The target is a DUF2442 domain-containing protein from Methylococcales.

Target sequence: MRTATTTETHQALGIIPSAPWRVLNIKIEPCHRLQVTFMDGSTGWVDLSQWLRSGRIDGSIFEALREEDFFRLAAVELGVITWPNGADLSPDAMYDALQQSAEWKPS

Starting minibinder sequence: SILERMINILNVLEKFEISEETRRRIEILRSQIEKAEKIFESLSPETQKSVLKALLINLRRIYHRFYAQHSGEIAERLRKEFQKIVKEVQ

The predicted pose of the binder on its target:
């Protein structure tokens, strides 16, 4: 008896098998910046400096990202940019912004 | 199970004040996880891992919308549980 393929299983469950917004890899840059490559091959820059300086993140898990040495520990986990303390970036917001501009600089 | 733990996270998220859009996304994901539970043991190990990763990615998208708007002890416990599941699936 033939078992369902991964693709057939995803379809049966209603799962989208390829999601372009999934992050493939990153390159960490100085000053709270990242170069991001997505699953569809598109690329762009993320600059978190303004957002991290804002008071809006005071008291949150994102405070640790202000430290460059901690920021540099960013990695890709399951298509999402994450840090060791569990902080992550919304791939939807980032992907949408980078389809319209070469740089995403949230505030 | 990992699938049960994902459902538990969704159950906790539903207790908070969340947008109609987020609630709809939770219901869709819950349905997908419940369907996956029914067939999971019949899947190859490779397909099992692929399904878990796909569901977890979608859970993270919902969780991220919640995390951006909430803080406190319950939010922190959810983050820790989610992080544990991510490590187990990788």
């Amino acid at each position: 008896m033939r078992t369902a393929t991964t693709t057939e299983t995803h379809q049966a469950l209603g799962i989208i098998p390829s999601a372009p917004w999934r992050v493939l890899n990153i390159k960490i840059e100085p000053c709270h910046r990242l170069q991001v490559t997505f699953m569809d091959g598109s690329t762009g820059w993320v600059d978190l400096s303004q957002w991290l300086r804002s008071g809006r993140i005071d008291g949150s898990i994102f405070e640790a990202l202000r430290e460059e040495d901690f920021f540099r520990l960013a990695a890709v986990e399951l298509g999402v940019i994450t840090w060791p303390n569990g902080a992550d970036l919304s791939p939807d917001a980032m992907y949408d912004a980078l389809q319209q501009s070469a740089e995403w600089k949230p505030s | 199970s990992i699938l049960e733990r994902m459902i538990n996270i969704l159950n906790v998220l539903e207790k908070f004040e969340i947008s109609e859009e987020t609630r709809r996304r939770i219901e869709i994901l819950r349905s997908q996880i419940e369907k996956a539970e029914k067939i999971f043991e019949s899947l190859s190990p490779e397909t099992q891992k692929s399904v878990l990763k796909a569901l977890l990615i979608n859970l993270r998208r919902i969780y991220h919308r919640f995390y951006a708007q909430h803080s406190g002890e319950i939010a922190e416990r959810l983050r820790k549980e989610f992080q544990k599941i991510v490590k187990e699936v990788q």

All structures and effects on binding described here were computed by structure prediction, and none was measured.

## Candidate 1: I57K

I57K, in the binder's helix 3, was computed to be unfavorable. The isoleucine had rested against target W21, R22 and L78, and with lysine the binder could no longer be placed reliably on the target. Replacing a branched hydrocarbon with a positive charge probably suited neither the nonpolar side chains nor the arginine. The starting design remained the reference, the best design so far.

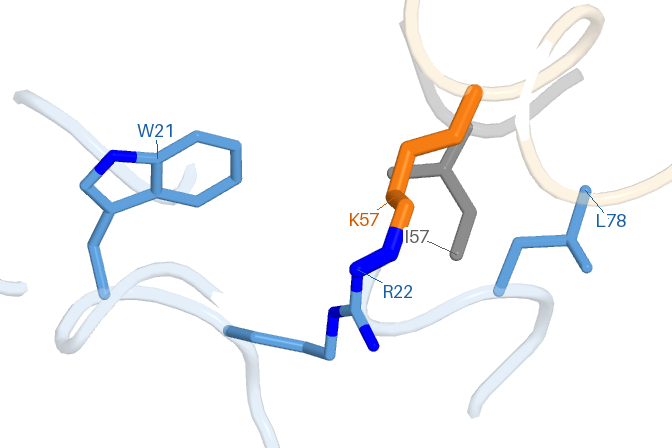
I57K with target W21, R22 and L78, showing the old side chain in gray, the new one in orange and target residues in blue. Dashes in these pictures mark polar contacts in a single prediction; the text follows the consensus of the predictions, so the two can differ.

## Candidate 2: V51T and Q83R

Together, V51T and Q83R came out ahead in the prediction and were carried forward. In binder helix 3, V51 had touched target L13, whereas the similarly sized threonine hydrogen-bonded to target H10, which binder S50 released. In helix 4, Q83 had hydrogen-bonded to the target's P84 backbone, while arginine formed a salt bridge with target E77 and lay against G86. Binder R60 also gained a hydrogen bond to target T82. The new charge pair is a plausible contributor, but neither mutation was tested alone.

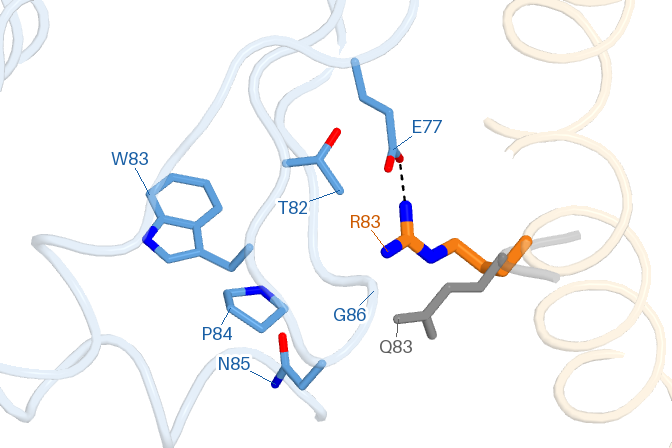
Q83R beside target E77 and the stretch from T82 to G86.

## Candidate 3: Q32N and Q90Y

Q32N with Q90Y gave a large predicted loss, and the reference stood. Q32, in binder helix 2, had hydrogen-bonded to the target's G14 backbone, and the binder's terminal Q90 had touched target L78. The candidate had no dependable binding arrangement from which to read new contacts. Asparagine may have been too short to reach the backbone, or tyrosine too bulky for its site.

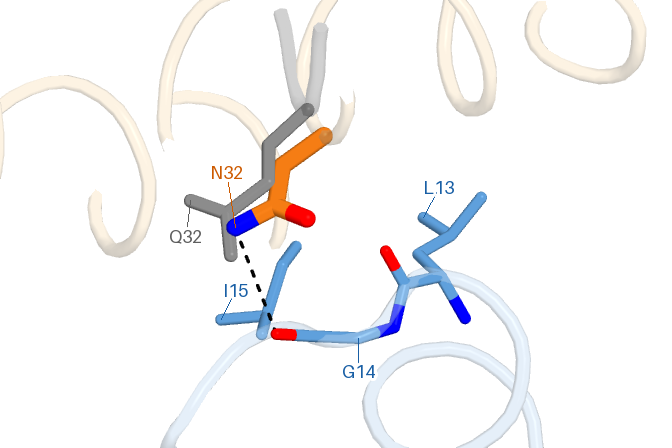
Q32N near target L13, G14 and I15.

## Candidate 4: R60Y and H64F

The helix 3 mutations R60Y and H64F came out behind in the prediction and were dropped. Binder R60 had formed salt bridges with target E77 and D88 and a hydrogen bond to T82. Tyrosine stayed against target V80 and hydrogen-bonded to D88, but could not supply the charge. Binder H64 had hydrogen-bonded to target D88 and the S90 backbone, whereas phenylalanine only leaned on D88, L89 and S90. Aromatic bulk apparently made a poor substitute for this polar network.

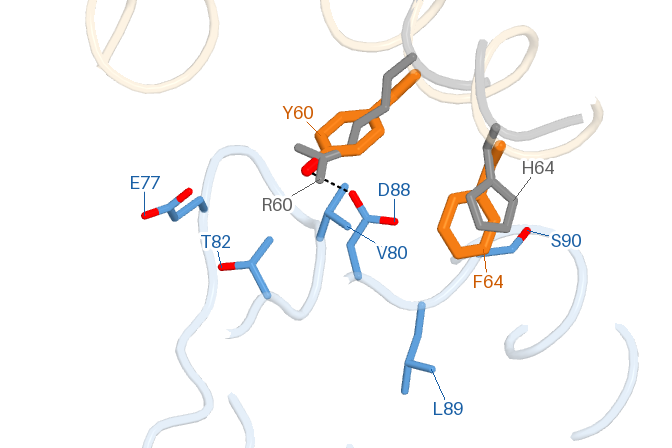
R60Y and H64F with target E77, V80, T82, D88, L89 and S90.

## Candidate 5: S19E and Q90M

A predicted gain followed from S19E and Q90M, making this candidate the reference. Binder loop position 19 had no lasting target contact with either residue. At the binder's end, methionine touched target L78 as glutamine had, and its nonpolar side chain may be a better match for leucine. Elsewhere, binder R79 left target I61 for a salt bridge with D88 and a hydrogen bond to the G86 backbone, and binder H64 reached target P91. The gain could reflect either mutation, including through these indirect shifts.

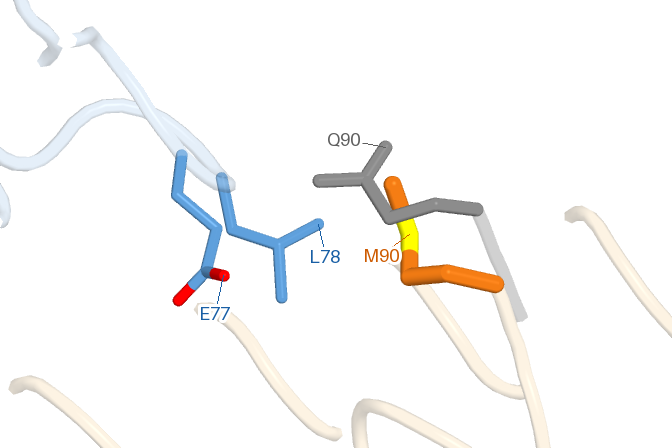
Q90M beside target E77 and L78.

## Candidate 6: K53D and E81Q

K53D and E81Q were computed to be unfavorable together and were not kept. Binder position 53, in helix 3, touched target L78 before and after, while position 81, in helix 4, had no stable target contact in either form. Binder R65 lost a salt bridge with target D92, and binder R79 lost its hydrogen bond to the target's G86 backbone. One possible cause was the new negative charge placed near an acidic part of the target.

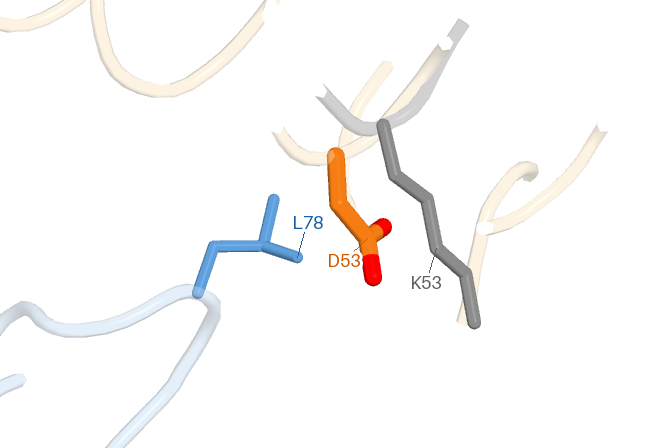
K53D next to target L78.

## Candidate 7: R25Q

R25Q, in binder helix 2, came out ahead in the prediction and was adopted. Arginine had formed a salt bridge with target D92, whereas glutamine made no persistent target contact. Binder L56 meanwhile gained contact with target L78. Since binder R61 and R65 also paired with D92, R25 may have been redundant, though the contacts do not fully explain the gain. A salt bridge in a model is not necessarily worth keeping.

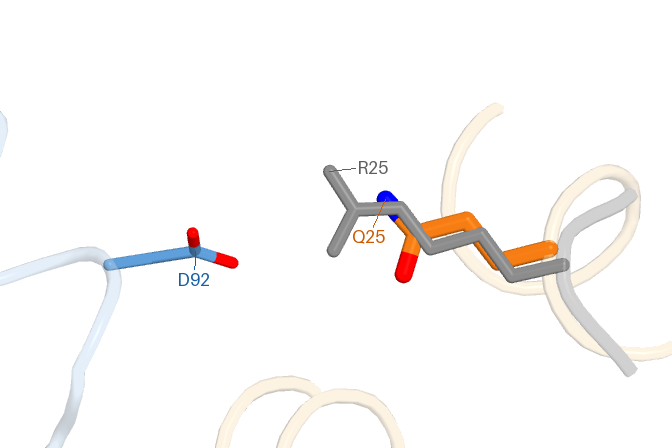
R25Q with target D92.

## Candidate 8: L13M, A75V and E76K

The binder mutations L13M, A75V and E76K produced a predicted gain, and all entered the reference. Position 13 lies in helix 1 and the others in helix 4, and none held a contact with the target before or after. Changes in the binder's internal packing or overall charge might have mattered, but the interface contacts offer no explanation.

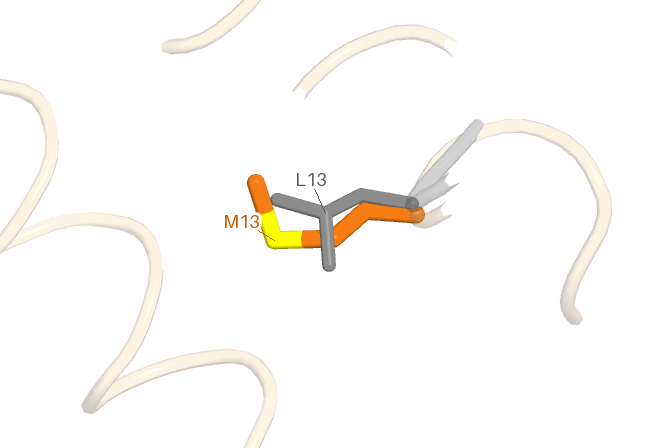
Binder L13M, with no target residue close enough to be drawn.

## Candidate 9: K53F and R61Y

With K53F and R61Y, both in helix 3, the candidate fell far behind in the prediction and was discarded. Phenylalanine kept the lysine's contact with target L78. Tyrosine stayed against target W21 and D92, but offered D92 a hydrogen bond in place of the arginine's salt bridge. Binder R60 also lost its hydrogen bond to the target's E77 backbone, and binder H64 lost touch with target P91. Removing positive charge from a helix facing acidic residues was a likely cost, though it cannot be divided between the mutations.

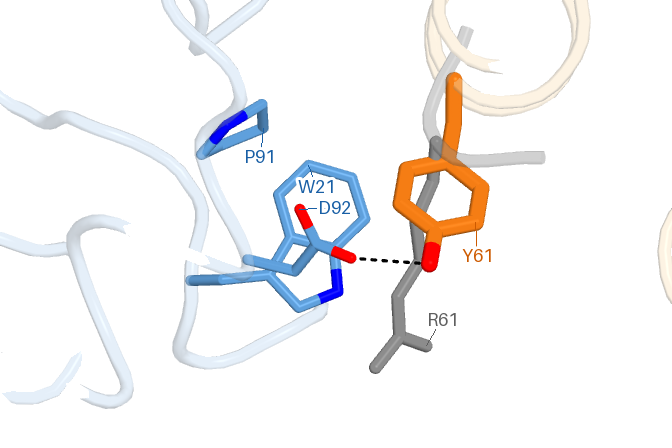
R61Y among target W21, P91 and D92.

## Candidate 10: A54I and R83D

A54I combined with R83D was computed to be strongly unfavorable, so the reference was unchanged. In binder helix 3, A54 had touched target I15, and the larger isoleucine reached H10 and P17 as well. In helix 4, aspartate lost the arginine's salt bridge with target E77 and its contact with G86. Binder R79 also lost its salt bridge with target D88. Repulsion from the acidic surface could explain the result, as could crowding by isoleucine, since additional contacts need not mean a better fit.

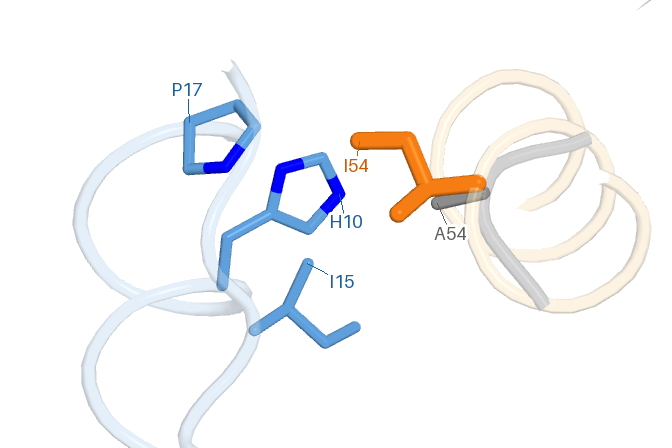
A54I with target H10, I15 and P17.

## Candidate 11: Q32H, R60H and H64Q

Q32H, R60H and H64Q brought a large predicted loss and were set aside. In the reference, binder Q32 hydrogen-bonded to the target's G14 backbone, R60 bridged target E77 and D88, and H64 hydrogen-bonded to D88. After mutation, the model could not settle on a trustworthy complex. Histidine is shorter than arginine and mostly neutral, so it probably could not replace R60, but any of the mutations may have contributed.

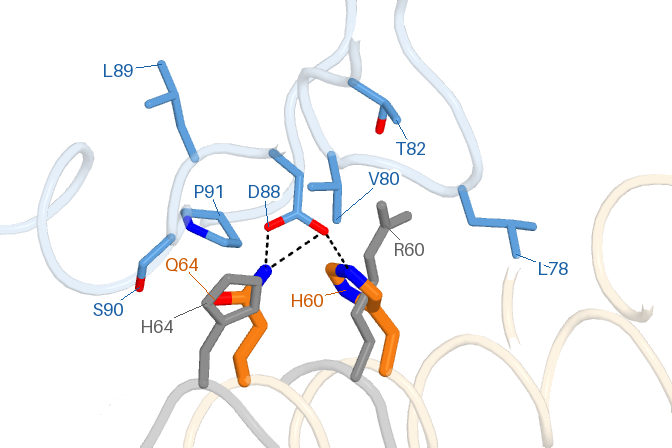
R60H and H64Q near target V80, T82, D88, S90 and P91.

## Candidate 12: H70F

H70F left the prediction essentially unchanged and was not carried forward. Neither histidine nor phenylalanine at this binder loop position kept a contact with the target, which fits the neutral result.

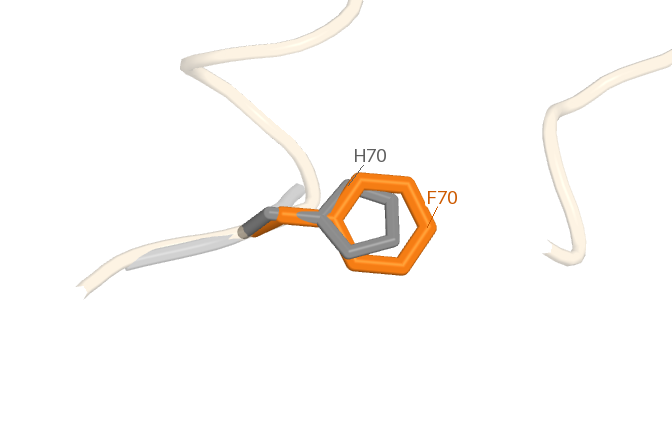
H70F, with no target residue near enough to appear.

## Candidate 13: F16G, I28K and K53D

The combination of F16G, I28K and K53D came out behind in the prediction, and the reference was retained. Binder positions 16, in a loop, and 28, in helix 2, had no regular target contact before or after, although removing their hydrophobic side chains could have loosened the binder's fold. D53 still touched target L78, and binder R79 again lost its hydrogen bond to the target's G86 backbone.

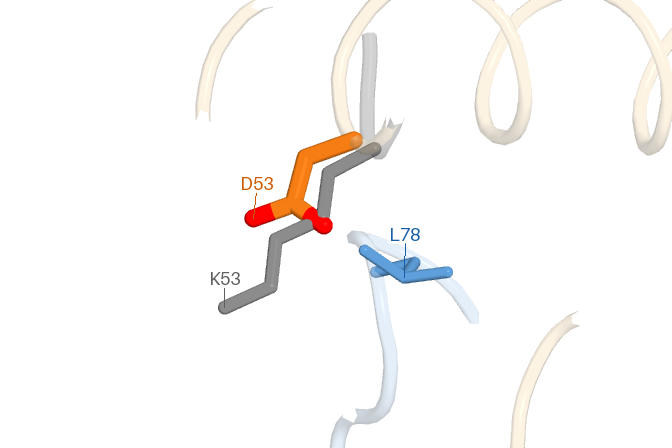
K53D alongside target L78.

## Candidate 14: R60A and R83E

R60A and R83E were computed to be highly unfavorable and were rejected. Both binder arginines had formed salt bridges with target E77, and R60 had also engaged target V80, T82 and D88. The mutated binder had no credible modelled position on the target. Alanine removed a long, charged side chain and glutamate reversed a charge, which probably left the acidic patch both unpartnered and repelled.

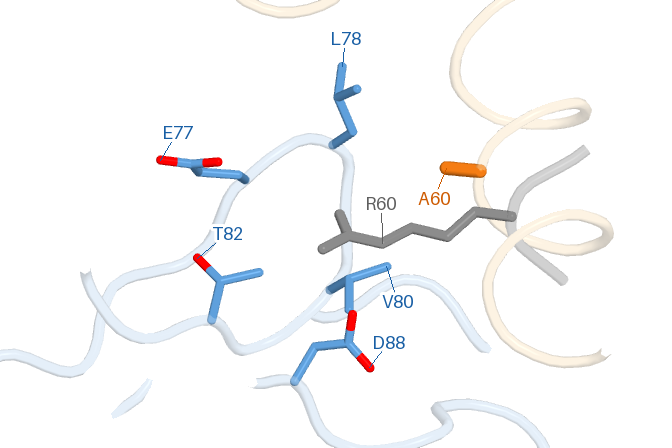
R60A with target E77, L78, V80, T82 and D88.

## Candidate 15: N58W and H64F

The helix 3 pair N58W and H64F led to a predicted loss and was not adopted. Binder N58 had only grazed target W21, and tryptophan made fuller contact. Phenylalanine at binder position 64 spread across target V80, D88, L89, S90 and P91, but lost the histidine's hydrogen bond to D88. The links from binder R65 to target D92 and from binder R79 to target G86 also disappeared. As in candidate 4, nonpolar contact seemed not to repay lost polar bonds, although H64F was never tested alone.

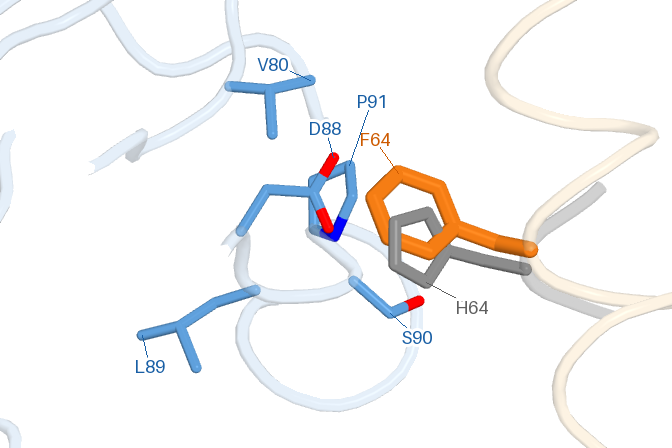
H64F against target V80, D88, L89, S90 and P91.

## Candidate 16: K53D

On its own, K53D was computed to be unfavorable and was not kept. Aspartate preserved the contact with target L78, but binder R79 lost its hydrogen bond to the target's G86 backbone, as in candidates 6 and 13. This mutation was thus sufficient for a predicted loss, and may have contributed to those earlier ones. Because target L78 adjoins E77, an unwelcome negative charge is a reasonable inference.

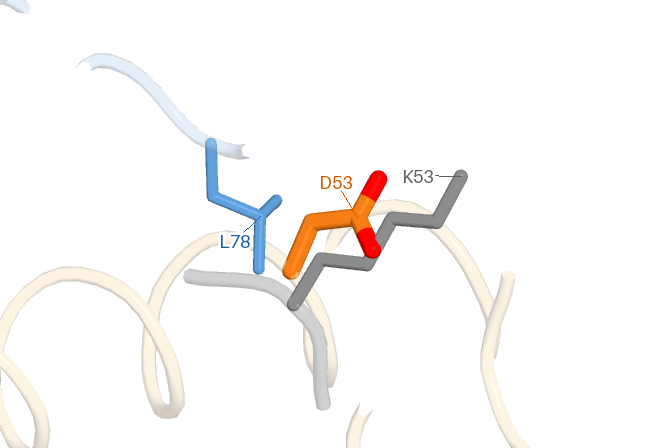
The lone K53D mutation beside target L78.

## What this target wants

The best design was candidate 8, which came out far ahead of the start in the prediction and had a confidently modelled interface. It carried L13M, S19E, R25Q, V51T, A75V, E76K, Q83R and Q90M.

Final sequence: SILERMINILNVMEKFEIEEETRRQIEILRSQIEKAEKIFESLSPETQKSTLKALLINLRRIYHRFYAQHSGEIVKRLRKEFRKIVKEVM

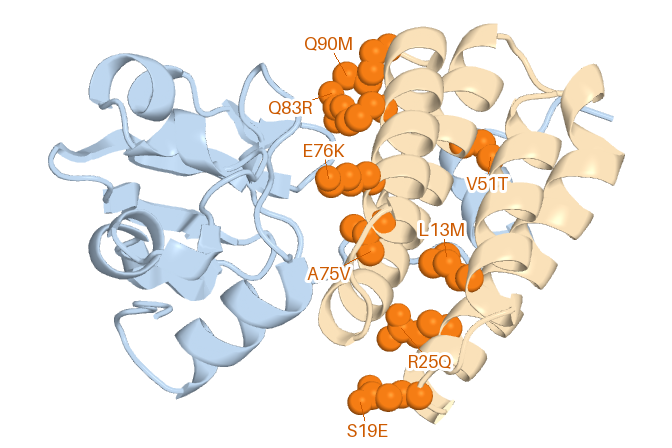
The final complex, with the target in pale blue, the binder in pale orange and side chains that differ from the start as orange spheres.

The predictions favor positive side chains facing the target's acidic residues. Binder R60 spans target E77 and D88, supported by R83 at E77 and R79 at D88, while R61 and R65 pair with target D92. Charge needs to be well placed, however, as the design did better without binder R25.

They also favor nonpolar contact around target W21, L78 and I15. Binder I57 has the clearest evidence, with L56, V86 and M90 also meeting L78, and A54 and L55 meeting I15. The best design keeps hydrogen-bonding side chains at binder Q32, T47, T51 and H64, facing the target's G14 backbone, T6, H10 and D88, respectively.

The predictions most directly argue against lysine at binder position 57 and aspartate at 53. Evidence from combined mutations also discourages acids at 83, shortening Q32, replacing R60, and trading the charge or hydrogen bonds of R61 and H64 for larger nonpolar surfaces.